User: A lone tryptophan sits on a helix beside a long strand in my target, a TIGR04255 family protein from the Terrabacteria group. How does this 82-residue minibinder meet it?
Target: MGRTYTHPPIVEAVCEFRLSPETQWDLAIPGLLYETLRDRFPHRESRLLPELGIEQSQEGIRQEIRTSERILFFAEDRRMFIQVGPRLIAVNCLKPYPTWTQFKPIIAQTWQSLINTVVVKGIDRIGLRYINQINLA
Starting binder: EEEETIILTIDIYFDSDGDAYVEVTVRTPDNVVVVIADLSDNEVSAVFVSDDDDKLVVHIFLNDDGDFEFILDNGDLTFVIQ

Predicted starting complex, target first:
């Protein structure tokens, strides 16, 4: 029998901004972002992963070996976190999903912090991902 | 019989030209099905059918306020995301 629920089966929601290659990005930016976001996201974890990557620069496509940095800023309950990488920022929410009314202002605050820290030259992609888990008997 | 878990991933993305797309991925223990559609008319529907003829229907709307609304319906359960 079908039922309508007010609480969707979301286990994770992600809003991701991928900035264009023209955007200047350096190693100080995650720290500067943290200083603007720490009131809500005080707990910081860094991930440093070596990656072989193809990177598009201002002159075209180039093959480079890069260290891929992921720095996570967790809220106190560790349910929400900000992910920062090279020219990438994402707002992540694990279950329970807080509703769009609560999620959207956090995305907006995070974006505002980014544009106050970085001169954004363009956006390659904005993504909104919902991961749902549905259990059937 | 054990529970069957379905992972339903809904990706809404905007490219550099401002065009919007939806990718719906349904992952079961045995299969992965992916549907990609554009949001040219502010609405997308995708229908997935299981081996048992059960259906999972995903409706995605861009409302007049510019917010996305999702309806997930498998005949037994309906979820609304706002």

Model: All structures and outcomes here are computed predictions, unverified by experiment. The binder's first strand pairs backbone to backbone with the target's Asp124 to Leu136. Its later strands and loops reach the target's N-terminal loop and that tryptophan, Trp100. The starting binder is our reference until something beats it.

User: Is Leu8→Thr + Asp76→Ile + Leu77→Lys + Gln82→Phe a stronger or weaker binder?

Model: Weaker, as predicted, with no reliable placement on the target. Binder Leu8 and Leu77 originally touch the target's Ile134 and Tyr5, so greater polarity may hurt, though no replacement is isolated.

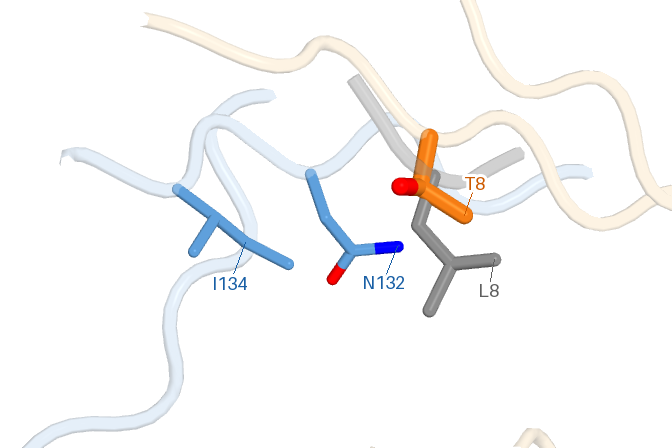
Leu8→Thr near target Asn132 and Ile134, with the old side chain gray, the new orange and the target blue. Each close-up shows one of several predicted models, with close polar atoms joined by dashes; the description keeps to bonds found in a majority of the models.

User: Is Asp11→Thr + Tyr13→Arg + Phe14→Trp + Asp67→Asn likely to harm binding?

Model: No, it is likely neutral. Thr11 trades a salt bridge with target Arg129 for a hydrogen bond, and Asn67 loses the bridge to target Lys104. Arg13 puts like charge beside target Arg125, while Trp14 keeps contact with target Ile126. The contacts don't explain this tolerance.

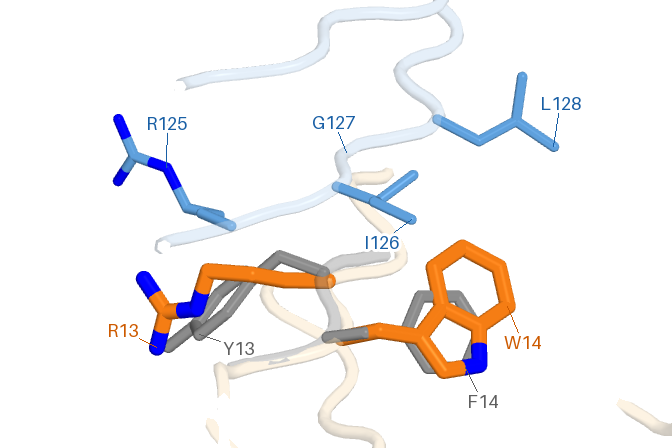
Phe14→Trp and Tyr13→Arg beside target Arg125 to Leu128.

User: Does Glu4→Ile + Leu8→Ile + Ile10→Met + Phe70→Tyr gain affinity?

Model: No, predicted affinity is about unchanged. The strand's backbone bonds survive. Ile8 loses touch with target Ile134, but binder Phe79 reaches it, perhaps compensating. Tyr70 only grazes target Tyr130.

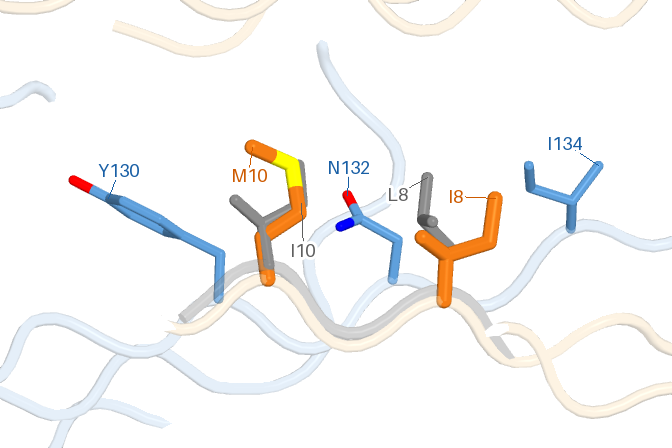
Leu8→Ile and Ile10→Met near target Tyr130, Asn132 and Ile134.

User: With Ile12→Leu + Ser16→Thr + Asp67→Gln + Asp76→Asn, is the complex more or less stable?

Model: Less stable in the prediction, and its arrangement is uncertain. Binder Ile12 originally pairs with target Leu128. Leucine favors strands less than isoleucine does, which is one possible cause.

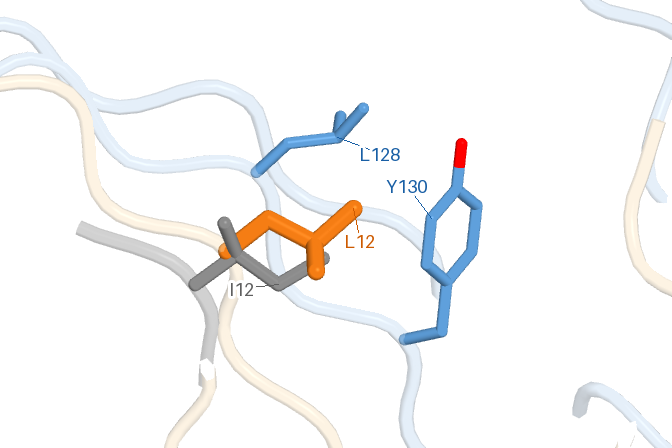
Ile12→Leu near target Leu128 and Tyr130.

User: Does Ile6→Thr + Leu8→Gln + Phe70→Lys + Ile81→Glu improve binding?

Model: No, it is a predicted regression, without a dependable bound structure. The original side chains cover the target's Leu136, Ile134, Tyr130, Pro8 and Ile10. Polar replacements probably suit that oily surface poorly.

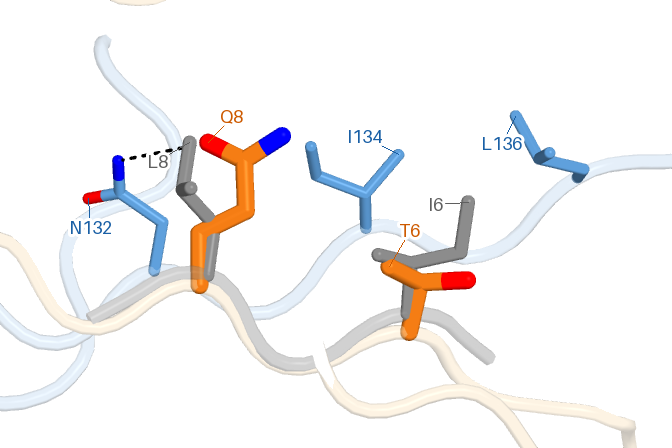
Leu8→Gln and Ile6→Thr near target Asn132, Ile134 and Leu136.

User: Would Thr9→Ser + Gly75→Leu + Leu77→Ile + Phe79→Met bind better or worse?

Model: Neither; it is modelled as about the same. Ser9 largely releases target Arg129, and Leu75 only brushes the target. Ile77 adds target Ile134, while Met79 trades target Pro9 for Asn132. Gains and losses may cancel.

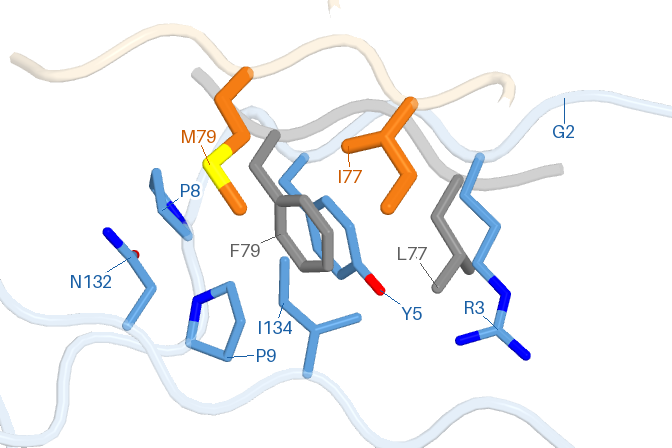
Phe79→Met and Leu77→Ile near target Tyr5, Pro8, Pro9, Asn132 and Ile134.

User: Is Phe14→Tyr + Leu56→Ile stronger or weaker than the reference?

Model: The prediction is equivalent binding. Tyr14 keeps its backbone bond to target Ile126 but loses the side-chain contact, and position 56 stays disengaged. A new salt bridge from binder Asp11 to target Arg125 may offset the loss.

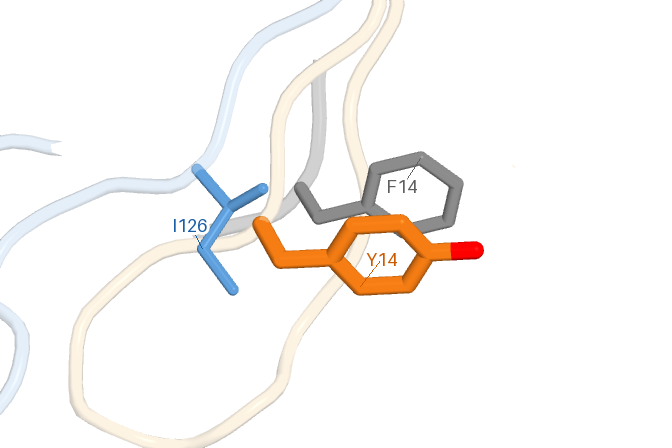
Phe14→Tyr beside target Ile126.

User: Is Ser16→Asn + Asp76→Thr likely to be harmful?

Model: No, likely neutral. These loop positions give up backbone bonds to the target's Asp124 and Arg3, suggesting those peripheral bonds are dispensable here.

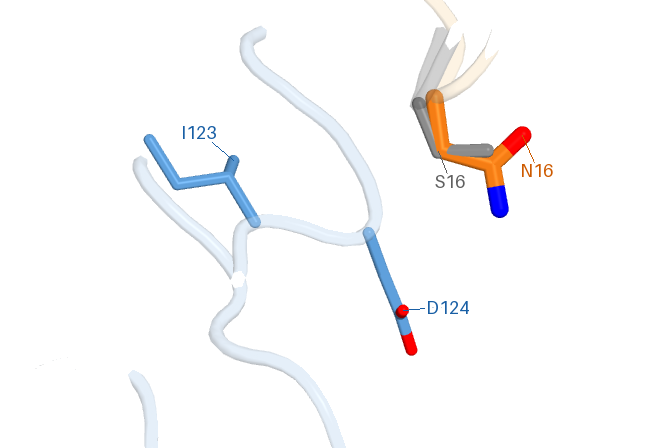
Ser16→Asn near target Ile123 and Asp124.

User: Is Tyr13→Phe + Leu77→Glu + Gln82→Asn a gain in affinity?

Model: Yes, predicted affinity improves, and this design becomes the reference. Phe13 keeps contact with target Arg125 and adds Gly127, whose lack of a side chain may leave room for a flat ring. Glu77 still meets target Tyr5, while Asn82 loses the backbone bond to target Trp100. The credit cannot be divided.

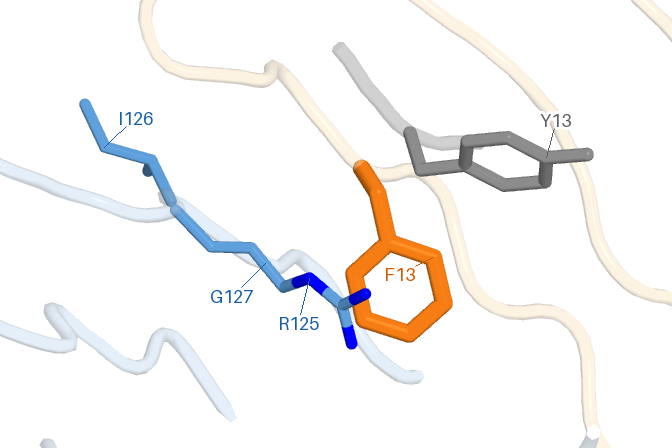
Tyr13→Phe beside target Arg125, Ile126 and Gly127.

User: Would Leu8→Phe + Arg27→Tyr + Leu56→Gly + Phe68→Gln make the complex more or less stable?

Model: Far less stable, by prediction, with no trustworthy placement. In the reference, binder Leu8 and Leu56 touch target Ile134, and Phe68 touches target Leu128. Crowding at position 8 or lost hydrophobic cover could be responsible.

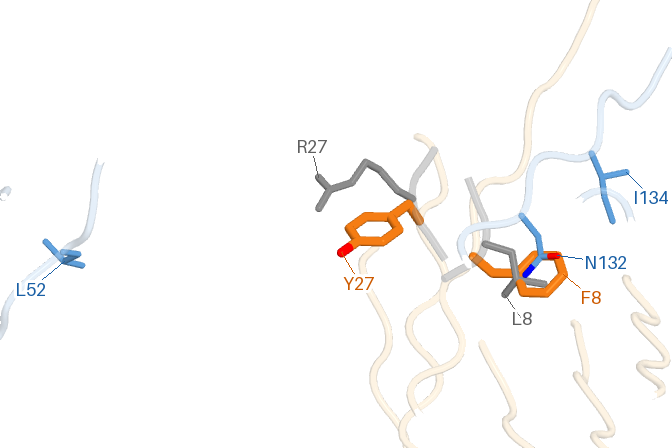
Leu8→Phe and Arg27→Tyr with target Leu52, Asn132 and Ile134.

User: Is Ile10→Tyr + Ile81→Val an improvement?

Model: No, a large predicted regression, and the binding arrangement is unresolved. Tyrosine may be too bulky where binder position 10 pairs with target Tyr130, or valine too short to cover the target's Pro8 and Ile10.

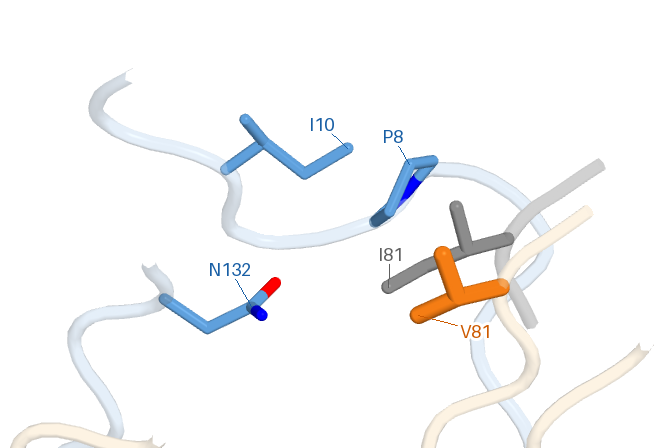
Ile81→Val near target Pro8, Ile10 and Asn132.

User: Would Thr5→Ser + Ile7→Ser + Val32→Tyr bind better or worse?

Model: It is expected to bind worse than the reference. Ser5 shifts its hydrogen bond from target Asn135 to Gln133, which Ser7 now hardly reaches. Tyr32 gains a bond to target Gln63. Serine offers less surface and favors strands less, which may outweigh that gain.

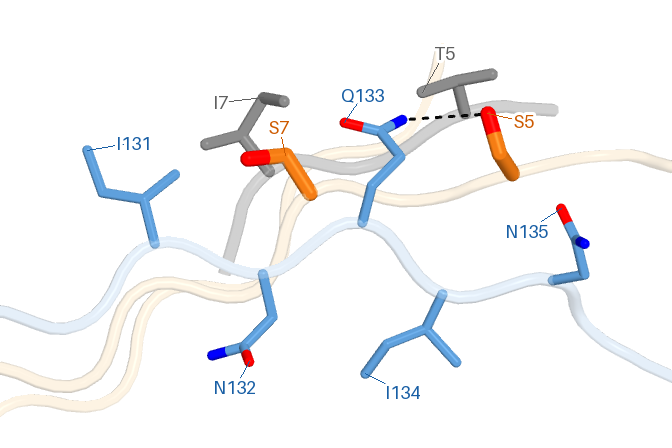
Thr5→Ser and Ile7→Ser along target Ile131 to Asn135.

User: Is Ile12→Val + Asp15→Arg + Val34→Asn + Leu72→Asn stronger or weaker?

Model: Much weaker in the prediction, with no credible bound structure. Binder Leu72 rests against target Pro9 in the reference, and asparagine is a poor hydrophobic substitute. Asn34 might also disturb the binder's own sheet.

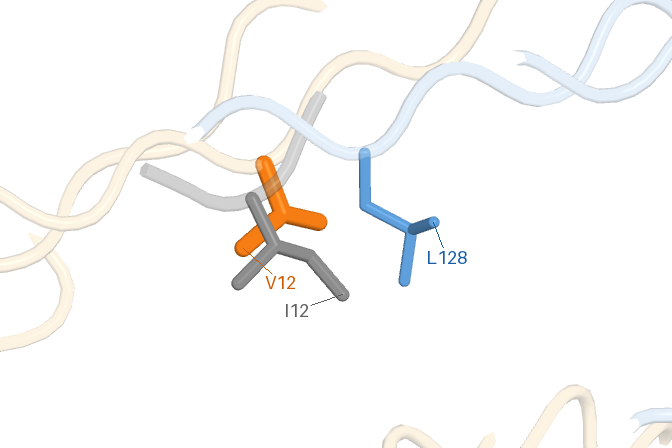
Ile12→Val beside target Leu128.

User: Is Leu8→Val + Thr9→Ile likely to harm binding?

Model: No, it is likely beneficial, and this design is the new reference. Val8 keeps its bonds to target Asn132 but loses contact with Ile134. Ile9 touches target Ile131 as well as Arg129, and binder Leu72 now meets target Asn132. Added hydrophobic contact and valine's liking for strands may both help.

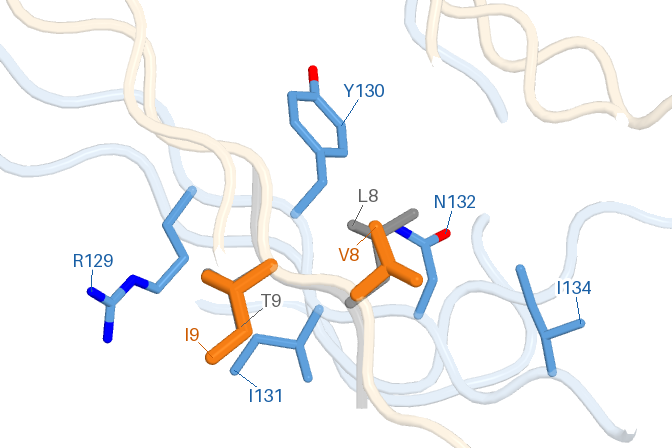
Leu8→Val and Thr9→Ile near target Arg129, Ile131, Asn132 and Ile134.

User: Does Glu4→Phe + Val8→Met + Phe14→Leu raise affinity?

Model: No, predicted affinity falls sharply. Phe4 and Met8 add contact with the target's Leu136 and Asn132, and Leu14 still meets target Ile126. Binder Leu72 loses target Asn132, and Asp67 its salt bridge to target Lys104, but this hardly explains so large a drop.

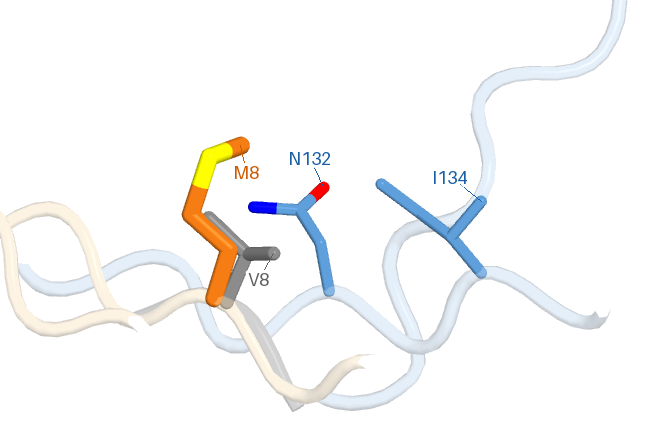
Val8→Met near target Asn132 and Ile134.

User: With Ile10→Val + Ser16→Ala + Asp67→Phe + Thr78→Ile, is the complex more or less stable?

Model: More stable, as computed, so this becomes the reference. Val10 keeps pairing with target Tyr130, Ala16 nestles against target Asp124, and Ile78 reaches target Arg3. Phe67 gives up polar bonds but still lies against target Trp100, a plausible partner for an aromatic ring. Binder Val8 and Phe79 also gain contact with target Ile134. No single replacement can claim the benefit.

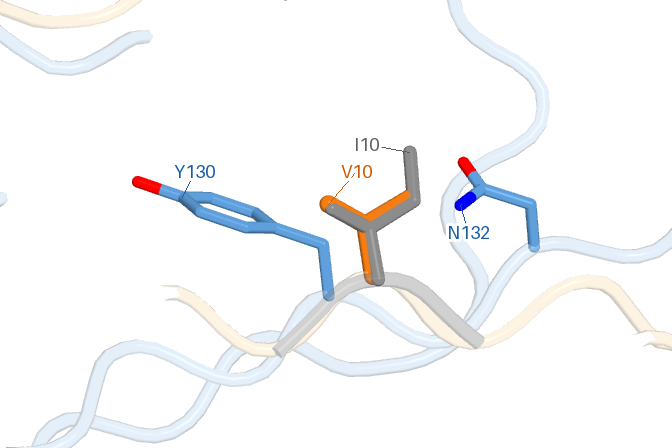
Ile10→Val near target Tyr130 and Asn132.

User: Does Glu3→Lys + Asp11→Glu + Ala16→Leu + Phe67→Met improve binding?

Model: No, the predicted regression is large. Glu11 bridges both Arg125 and Arg129 of the target, and Met67 still touches target Trp100. However, Lys3 loses a hydrogen bond to target Asn135, and Leu16 loses its backbone bond to target Asp124. Binder Phe13 and Phe14 slip from the target's Gly127 and Ile126, suggesting that this end of the strand loosens.

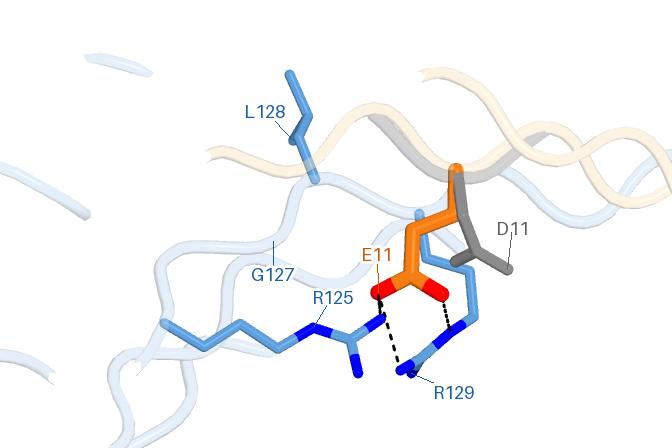
Asp11→Glu near target Arg125 and Arg129.

User: Would Phe14→Tyr + Val35→Gly + Glu43→Arg bind better or worse?

Model: Far worse than the reference, by prediction. Tyr14 again loses side-chain contact with target Ile126, and binder Phe79 and Asn82 let go of the target's Ile134 and Trp100. Positions 35 and 43 make no lasting target contact. Since Tyr14 is tolerated in an earlier design, I suspect those two, perhaps through glycine destabilizing the binder's sheet.

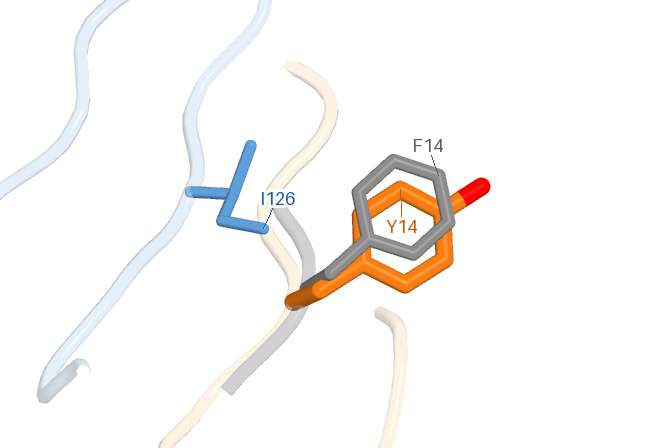
Phe14→Tyr beside target Ile126.

User: Which design is best overall?

Model: The one carrying Tyr13→Phe + Leu77→Glu + Gln82→Asn, then Leu8→Val + Thr9→Ile, then Ile10→Val + Ser16→Ala + Asp67→Phe + Thr78→Ile. Its predicted binding is far better than the start's, and its interface is modelled with confidence.
Final binder: EEEETIIVIVDIFFDADGDAYVEVTVRTPDNVVVVIADLSDNEVSAVFVSDDDDKLVVHIFLNDDGFFEFILDNGDEIFVIN

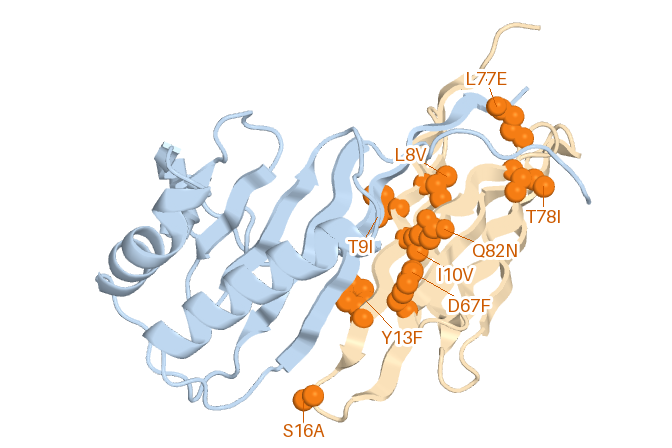
The final complex, with the target pale blue, the binder pale orange and side chains changed from the start as orange spheres.

User: What does this target want from a binder?

Model: The predictions favor a strand whose positions 4, 6, 8, 10, 12 and 14 pair with the target's backbone from Leu136 to Ile126. Branched hydrophobic side chains suit binder positions 6 to 10, with compact valines at 8 and 10 and isoleucine at 9 reaching target Ile131. The best design also keeps Thr5 by target Asn135, Ile12 opposite target Leu128, Asp11 facing target Arg129, phenylalanines at 13 and 14, and a small residue at 16.

Around that strand, they favor hydrophobic cover: binder Phe67 on target Trp100, Phe70 on target Tyr130, Leu56 and Phe79 on target Ile134, and Ile81 on the target's N-terminal loop.

They disfavor designs with polar or aromatic residues at binder position 8, tyrosine at 10, serines at 5 and 7, or glycine in the supporting strands, and an extra salt bridge is no assurance of a gain. Because replacements always come in groups, these preferences are inferences.